# Shaping a minibinder for a Rieske 2Fe-2S protein

An arginine, charged at its tip and greasy along its stem, stood out on the site of interest in the Rieske 2Fe-2S domain-containing protein from Xenophilus azovorans. This target was paired with a 78-residue minibinder.

Target sequence: MSTTPRIDPVDQRLETGLQDVWHAVCPSGFIQERPVSLRRFGYRLALWRGADGQVHALEDRCPHRGAPLSQGVTMGDRLSCPYHGVEVRCDGVVTSVPGSPGCKLEGQKATRSFHVREVAGAVFLYNASEPVDEPPPLVLPEQ

Starting binder: GDLIEAYRELERGEISIEEFLEKIKKFDDLEKIAEFGRSLSIKEAISLLDKIFRNMGPDDPEVDRFADYIFPFPFYKQ

Computed backbone of the complex, before any changes:
Amino acid sequence: MSTTPRIDPVDQRLETGLQDVWHAVCPSGFIQERPVSLRRFGYRLALWRGADGQVHALEDRCPHRGAPLSQGVTMGDRLSCPYHGVEVRCDGVVTSVPGSPGCKLEGQKATRSFHVREVAGAVFLYNASEPVDEPPPLVLPEQ
Amino acid sequence: GDLIEAYRELERGEISIEEFLEKIKKFDDLEKIAEFGRSLSIKEAISLLDKIFRNMGPDDPEVDRFADYIFPFPFYKQ
């Protein structure tokens, strides 16, 4: 019996998207204070506009039990998980675990975060293959 | 026709966004899909994004997968 998996090359490449480039992911007007869920790069993402007007993006998965963060509430630069109120900051750090204060999860970066830019009415995310402190500049094509 | 021609048909209203996406889903040349995305002006890309977002729903896995190759903007240092 063959154990060699058959992988469609198109499907395989589509799972991750083009890496190490900026992607336009949605119009700016779709992102307000309430979190929005969307799928890109093989992730379910939660996007929201923080109190400072900046758009933030996290994997839409609470590190506690995997609840969708996009179904929670915005608290400035963080989202509060809908099930147990775990708070995750826009850089992916868990800042509060109300059911277990002081547990090891608090203070840990436990949720994937993304670099975000807004340009020309669109939200761009950088699809990094490895964590970077500063992504390359977003330079729009001349048109 | 190719991807650019399909896009022009969409712009002219000759096909729907659903028909456009069905045409491009049949391509197995991801380099051509990525080249198409890079050929759009920012205004064209945003307009196409808006049509996709409004017409196909944000969690359609076929649309989300192809969008990762339609809208990359490889703006690393040149």
């Amino acid at each position: 019996m063959s154990t060699t998996p058959r992988i469609d090359p198109v499907d395989q490449r589509l799972e991750t998207g083009l890496q190490d480039v900026w992607h336009a992911v949605c119009p700016s007007g779709f992102i307000q204070e309430r979190p929005v869920s969307l799928r890109r790069f093989g992730y379910r993402l939660a996007l929201w506009r923080g109190a400072d007007g900046q758009v933030h993006a996290l994997e839409d998965r609470c590190p506690h039990r995997g609840a969708p963060l996009s179904q929670g509430v915005t608290m400035g630069d963080r989202l509060s998980c809908p099930y147990h109120g775990v708070e995750v900051r826009c850089d992916g750090v868990v800042t509060s675990v109300p059911g277990s204060p002081g547990c090891k999860l608090e203070g840990q970066k436990a949720t994937r975060s993304f670099h975000v830019r807004e340009v020309a009415g669109a939200v761009f995310l950088y699809n990094a293959s490895e964590p970077v402190d500063e992504p390359p500049p977003l330079v729009l094509p001349e048109q | 026709g190719d991807l650019i021609e399909a896009y022009r048909e969409l712009e002219r209203g000759e096909i729907s966004i659903e028909e456009f996406l069905e045409k491009i889903k049949k391509f197995d040349d991801l380099e051509k899909i990525a080249e198409f995305g890079r050929s759009l002006s920012i205004k064209e890309a945003i307009s196409l994004l808006d049509k996709i977002f409004r017409n196909m729903g944000p969690d359609d896995p076929e649309v989300d997968r192809f969008a990762d190759y339609i809208f990359p903007f490889p703006f690393y240092k040149q």

That arginine, target R40, formed a salt bridge with binder D68. The binder's fourth helix lay across target A24 to P27, while its fifth helix and tail reached target L14, L18 and W22. All structures and outcomes here came from computation rather than experiment.

Each variant was built on, and compared with, the best design so far. Mutations always refer to the binder.

## L30Y, A34N, S41A and K77R

Together, these mutations left predicted binding about the same and were set aside. In the third helix, position 30 traded packing on target R13 for a hydrogen bond to target D8, and N34 grazed R13. In the loops, A41 still touched target Q143, and R77 found no steady partner. The pose shifted, with gains and losses that may have cancelled.

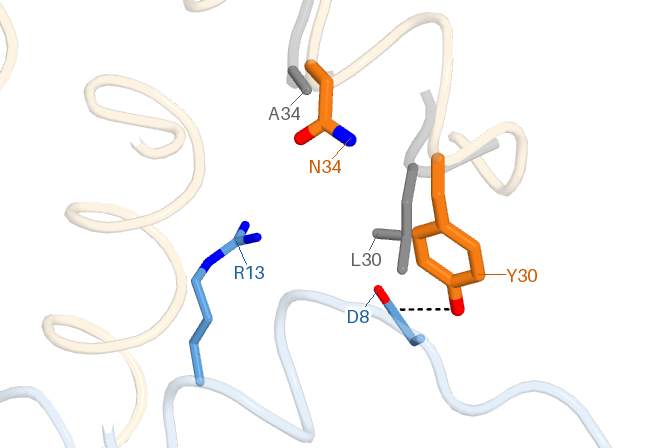
L30Y and A34N near target D8 and R13, with the old binder laid onto the new pose; old side chains are gray, new ones orange and target residues blue. Here and below, any dashes link polar atoms that lie close in one sampled model; the description keeps to bonds found in a majority of the models.

## L30P

With L30P, the variant was expected to be neither a stronger nor a weaker binder. Proline packed on target V10, whereas leucine had touched R13. This position seemed tolerant, and leucine stayed.

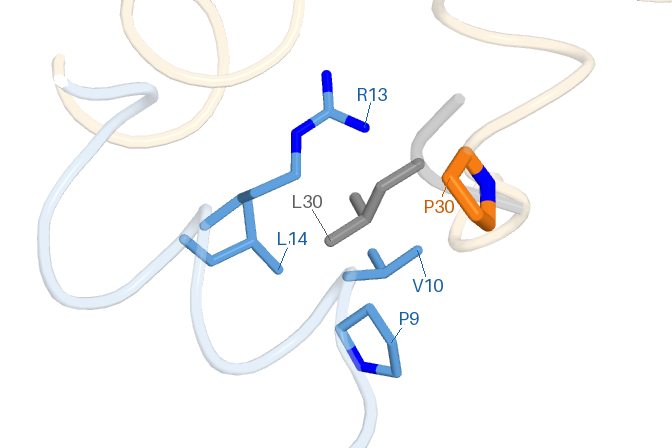
L30P beside target V10, R13 and L14.

## F75D

F75D also made little predicted difference and was not kept. In the tail, phenylalanine had only brushed target P141, and aspartate merely brushed V139, so there was probably little packing to lose.

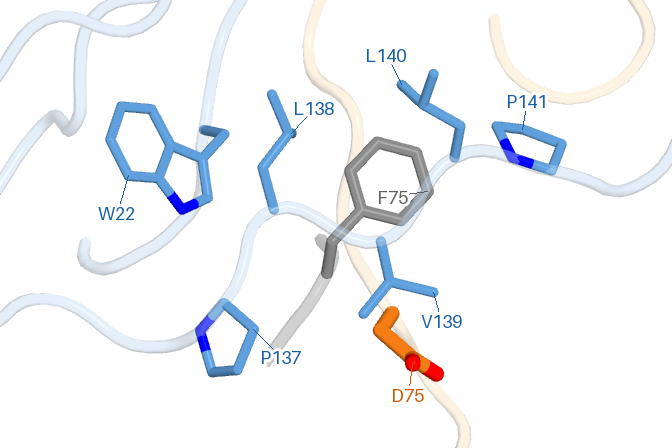
F75D near target V139, L140 and P141.

## A67M

The A67M variant was expected to be a stronger binder and became the best design so far. Both residues at this fifth-helix position hydrogen-bonded to target R40 through their backbone. Methionine can lie along an arginine's stem, but no such contact appeared yet, leaving the gain unexplained.

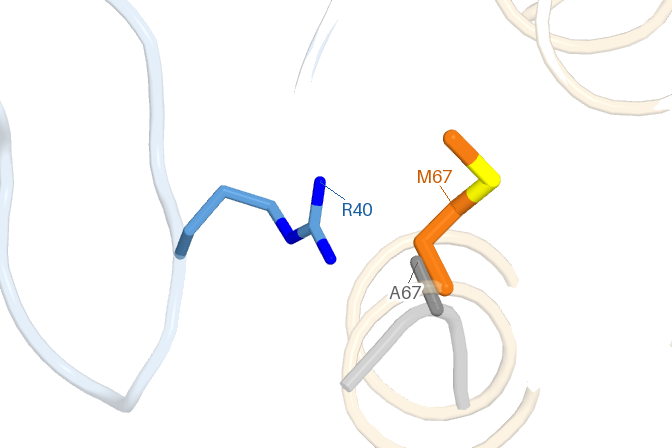
A67M beside target R40.

## L49D

Replacing L49 with aspartate gave what was expected to be a much weaker binder. From the fourth helix, leucine had packed on target A24, V25 and C26, but the variant could not be placed on the target reliably. Burying a charge against this nonpolar patch would probably be costly.

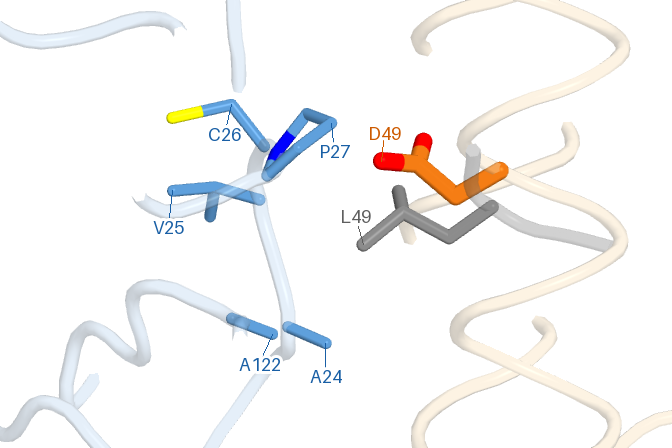
L49D laid onto the earlier design's pose, beside target A24 to P27.

## P72A

P72A was carried forward, as it was expected to make a stronger binder. Proline, at the start of the tail, had touched target L18 and V21, whereas alanine touched only L18. Elsewhere, binder M67 now packed on target R40, and binder R54 on target F30. A small, less rigid residue may have let its neighbours settle.

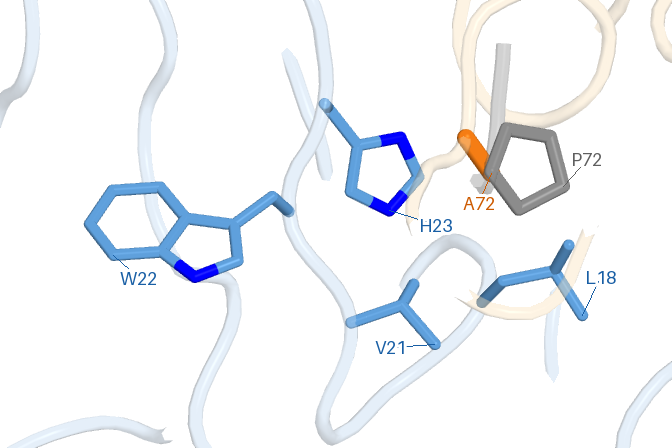
P72A near target L18, V21 and H23.

## E31R, D64S, F71E and A72V

A much weaker binder was predicted for this combination. Position 31 remained without a steady contact, and S64 hydrogen-bonded to the backbone of target R39. Binder F71 had packed on target A24 and paired with its backbone, but in the shifted pose E71 touched L18 instead, and V72 lost hold of L18. Losing the A24 pairing was a plausible cause, though no mutation was isolated.

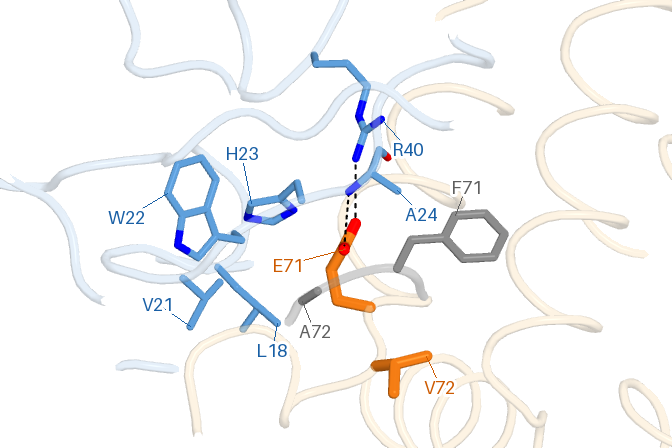
F71E and A72V near target L18, H23 and A24.

## D64N

On its own, D64N was expected to yield a weaker binder. Aspartate in the fifth helix had barely reached target R39, and asparagine only skimmed R39 and R40. These contacts explained little, but a negative charge can attract nearby arginines without touching them.

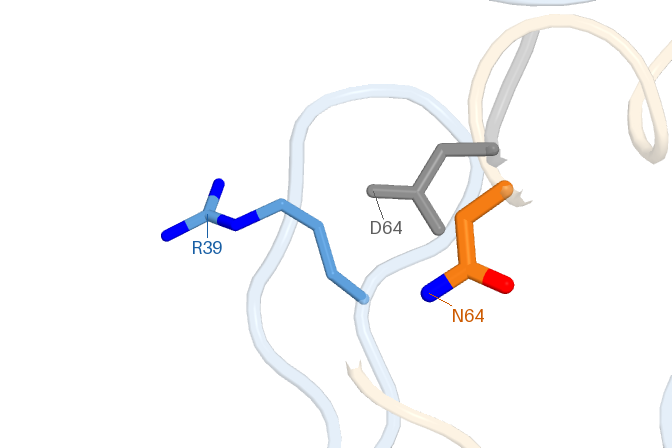
D64N beside target R39.

## L49I

The L49I variant was expected to be a far weaker binder. Isoleucine kept target A24 and C26 but exchanged V25 for P27, and the pose moved. Since isoleucine is as greasy as leucine but branches nearer the backbone, the patch apparently demanded shape as well as hydrophobicity.

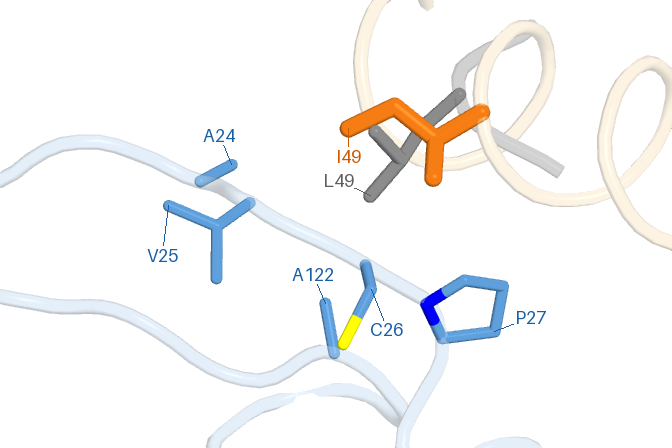
L49I against target A24, V25, C26 and P27.

## I46L, L49A, D50N and R54N

Predicted binding fell sharply with these fourth-helix mutations. As the pose shifted, L46 spread from target A122 to P27 and G121, while A49 left A24 to C26 and touched only P27. N50 stayed on target P27, and N54 largely let go of F30. Removing leucine 49 was the likeliest cause, given the earlier variants, but the others could have contributed.

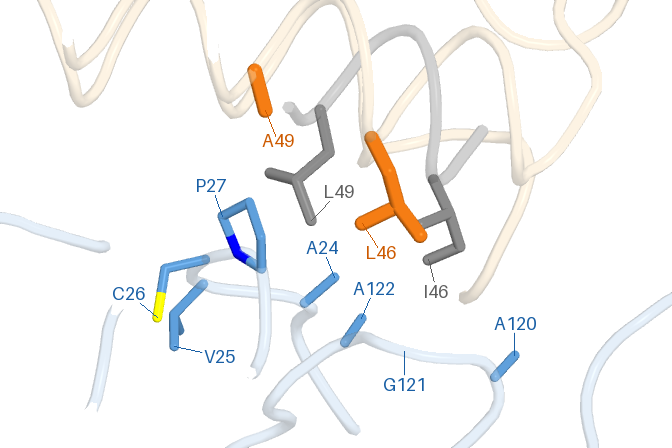
L49A and I46L near target A24 to P27 and A122.

## D50K

Reversing the charge with D50K was expected to produce a weaker binder. Lysine packed on target P27 just as aspartate had. Binder R54 lost target F30, but so it had with A67M, and the contacts offered no clear explanation.

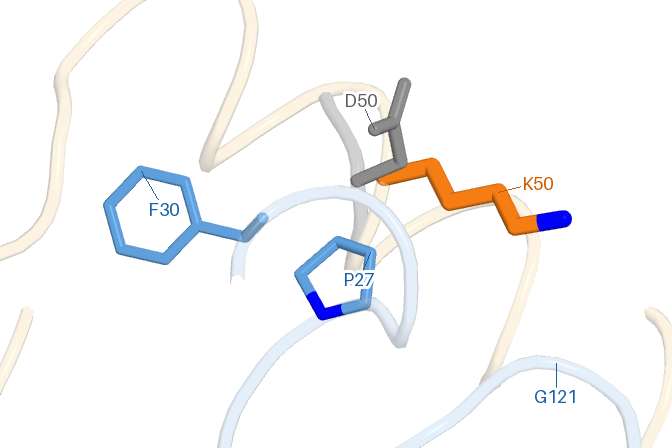
D50K near target P27 and F30.

## A72F

With A72F, a much weaker binder was expected. Phenylalanine still touched target L18, but binder D68 lost its backbone hydrogen bond to target H23, and binder L30 and D50 lost their packing. The ring probably crowded a spot better suited to alanine.

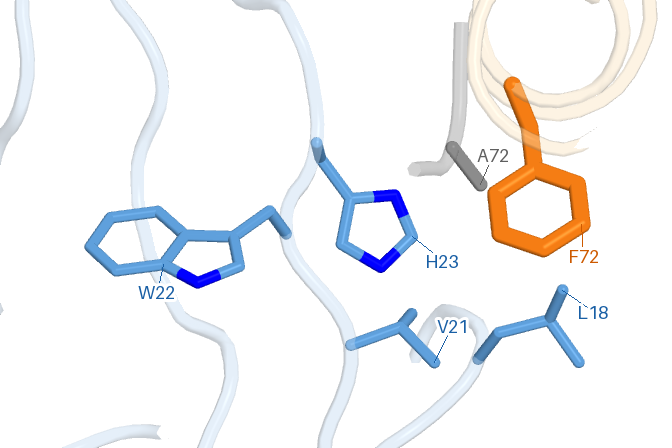
A72F beside target L18, V21 and H23.

## M67W

M67W, too, was expected to make a far weaker binder. Tryptophan kept methionine's packing on target R40, reached V25 and hydrogen-bonded to the backbone of A24, while binder A72 came away from target L18. Extra contacts need not mean a better fit, and the rigid ring may have been too bulky.

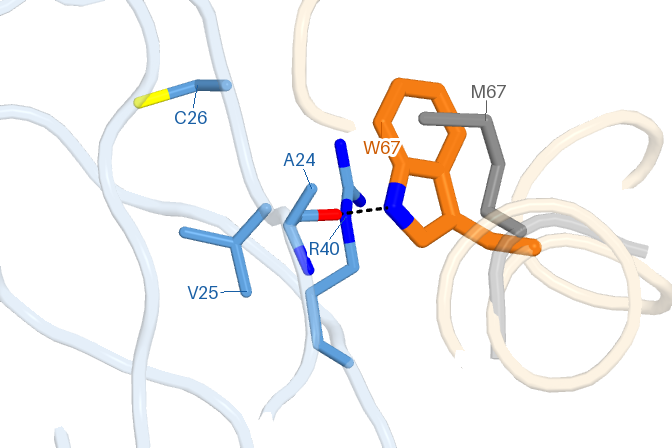
M67W near target A24, V25 and R40.

## D68N

The D68N variant was expected to be a stronger binder and became the best design so far. Aspartate in the fifth helix had formed a salt bridge with target R40 and a hydrogen bond to the backbone of F41. Asparagine merely packed on R40, but bonded to the backbones of L14 and E15 as well as F41. Unlike a carboxylate, its amide can donate hydrogen bonds, which probably suited this backbone-lined pocket.

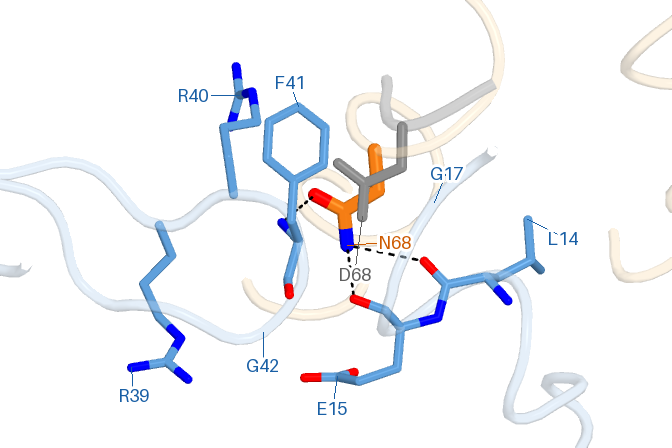
D68N among target L14, E15, R40 and F41.

## I42T, F66R, F73I and Y76K

This set was expected to give a stronger binder, and all of it was carried forward. Binder R66 packed on target L14, where F66 had lacked a steady contact. In the tail, F73 had rested on target L18, whereas I73 paired with the backbone of W22 and packed on W22, F124 and L138. T42 loosened its position's grip on target L140 and P141, and K76 left V21 to graze P141. Isoleucine's liking for extended backbones may have helped, but no single mutation could be credited.

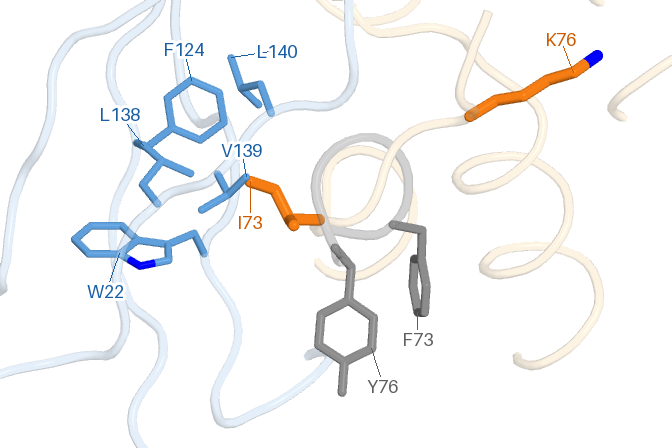
F73I and Y76K near target W22, F124 and L138, with the old binder laid onto the new pose.

## D64E

D64E left expected binding essentially unchanged and was not kept. Aspartate had by then formed a salt bridge with target R40, while the longer glutamate packed on R39. As with D64N, this suggested that charge mattered more than the exact contact.

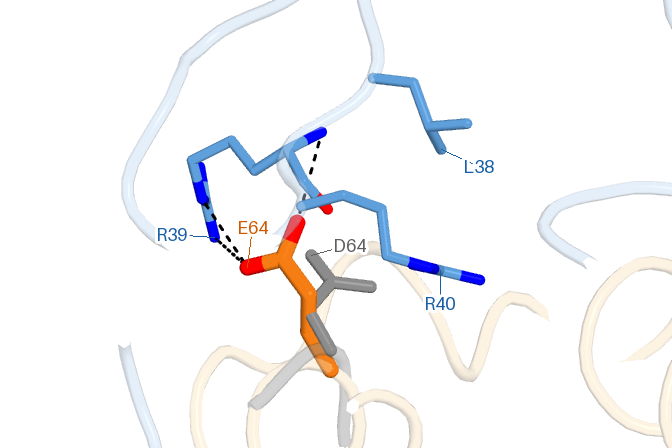
D64E near target R39 and R40.

## The resulting design

The best design overall carried I42T, F66R, A67M, D68N, P72A, F73I and Y76K. It was expected to be a much stronger binder than the start, and its interface was predicted with confidence.

Final binder: GDLIEAYRELERGEISIEEFLEKIKKFDDLEKIAEFGRSLSTKEAISLLDKIFRNMGPDDPEVDRRMNYIFAIPFKKQ

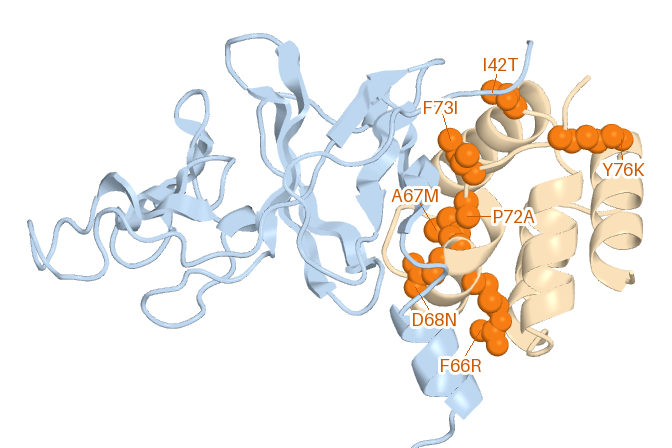
The final complex, with the target pale blue, the binder pale orange and side chains that differ from the start as orange spheres.

## What this target wants

The predictions favored a nonpolar core, with binder L49 on target A24 to P27 and binder F53 beside it, reaching F30 and L38. Around target R40, they favored an acidic residue at binder position 64, a flexible methionine at 67 and an asparagine at 68 to engage the target's backbone. They also favored a small alanine at 72, flanked by binder F71 and I73 pairing with the backbones of target A24 and W22, although those flanking residues were never changed alone.

Binder positions 30 and 75 tolerated the changes tried. The predictions argued against replacing L49, even with isoleucine, and against large rings at 67 or 72, lysine at 50 and loss of the charge at 64.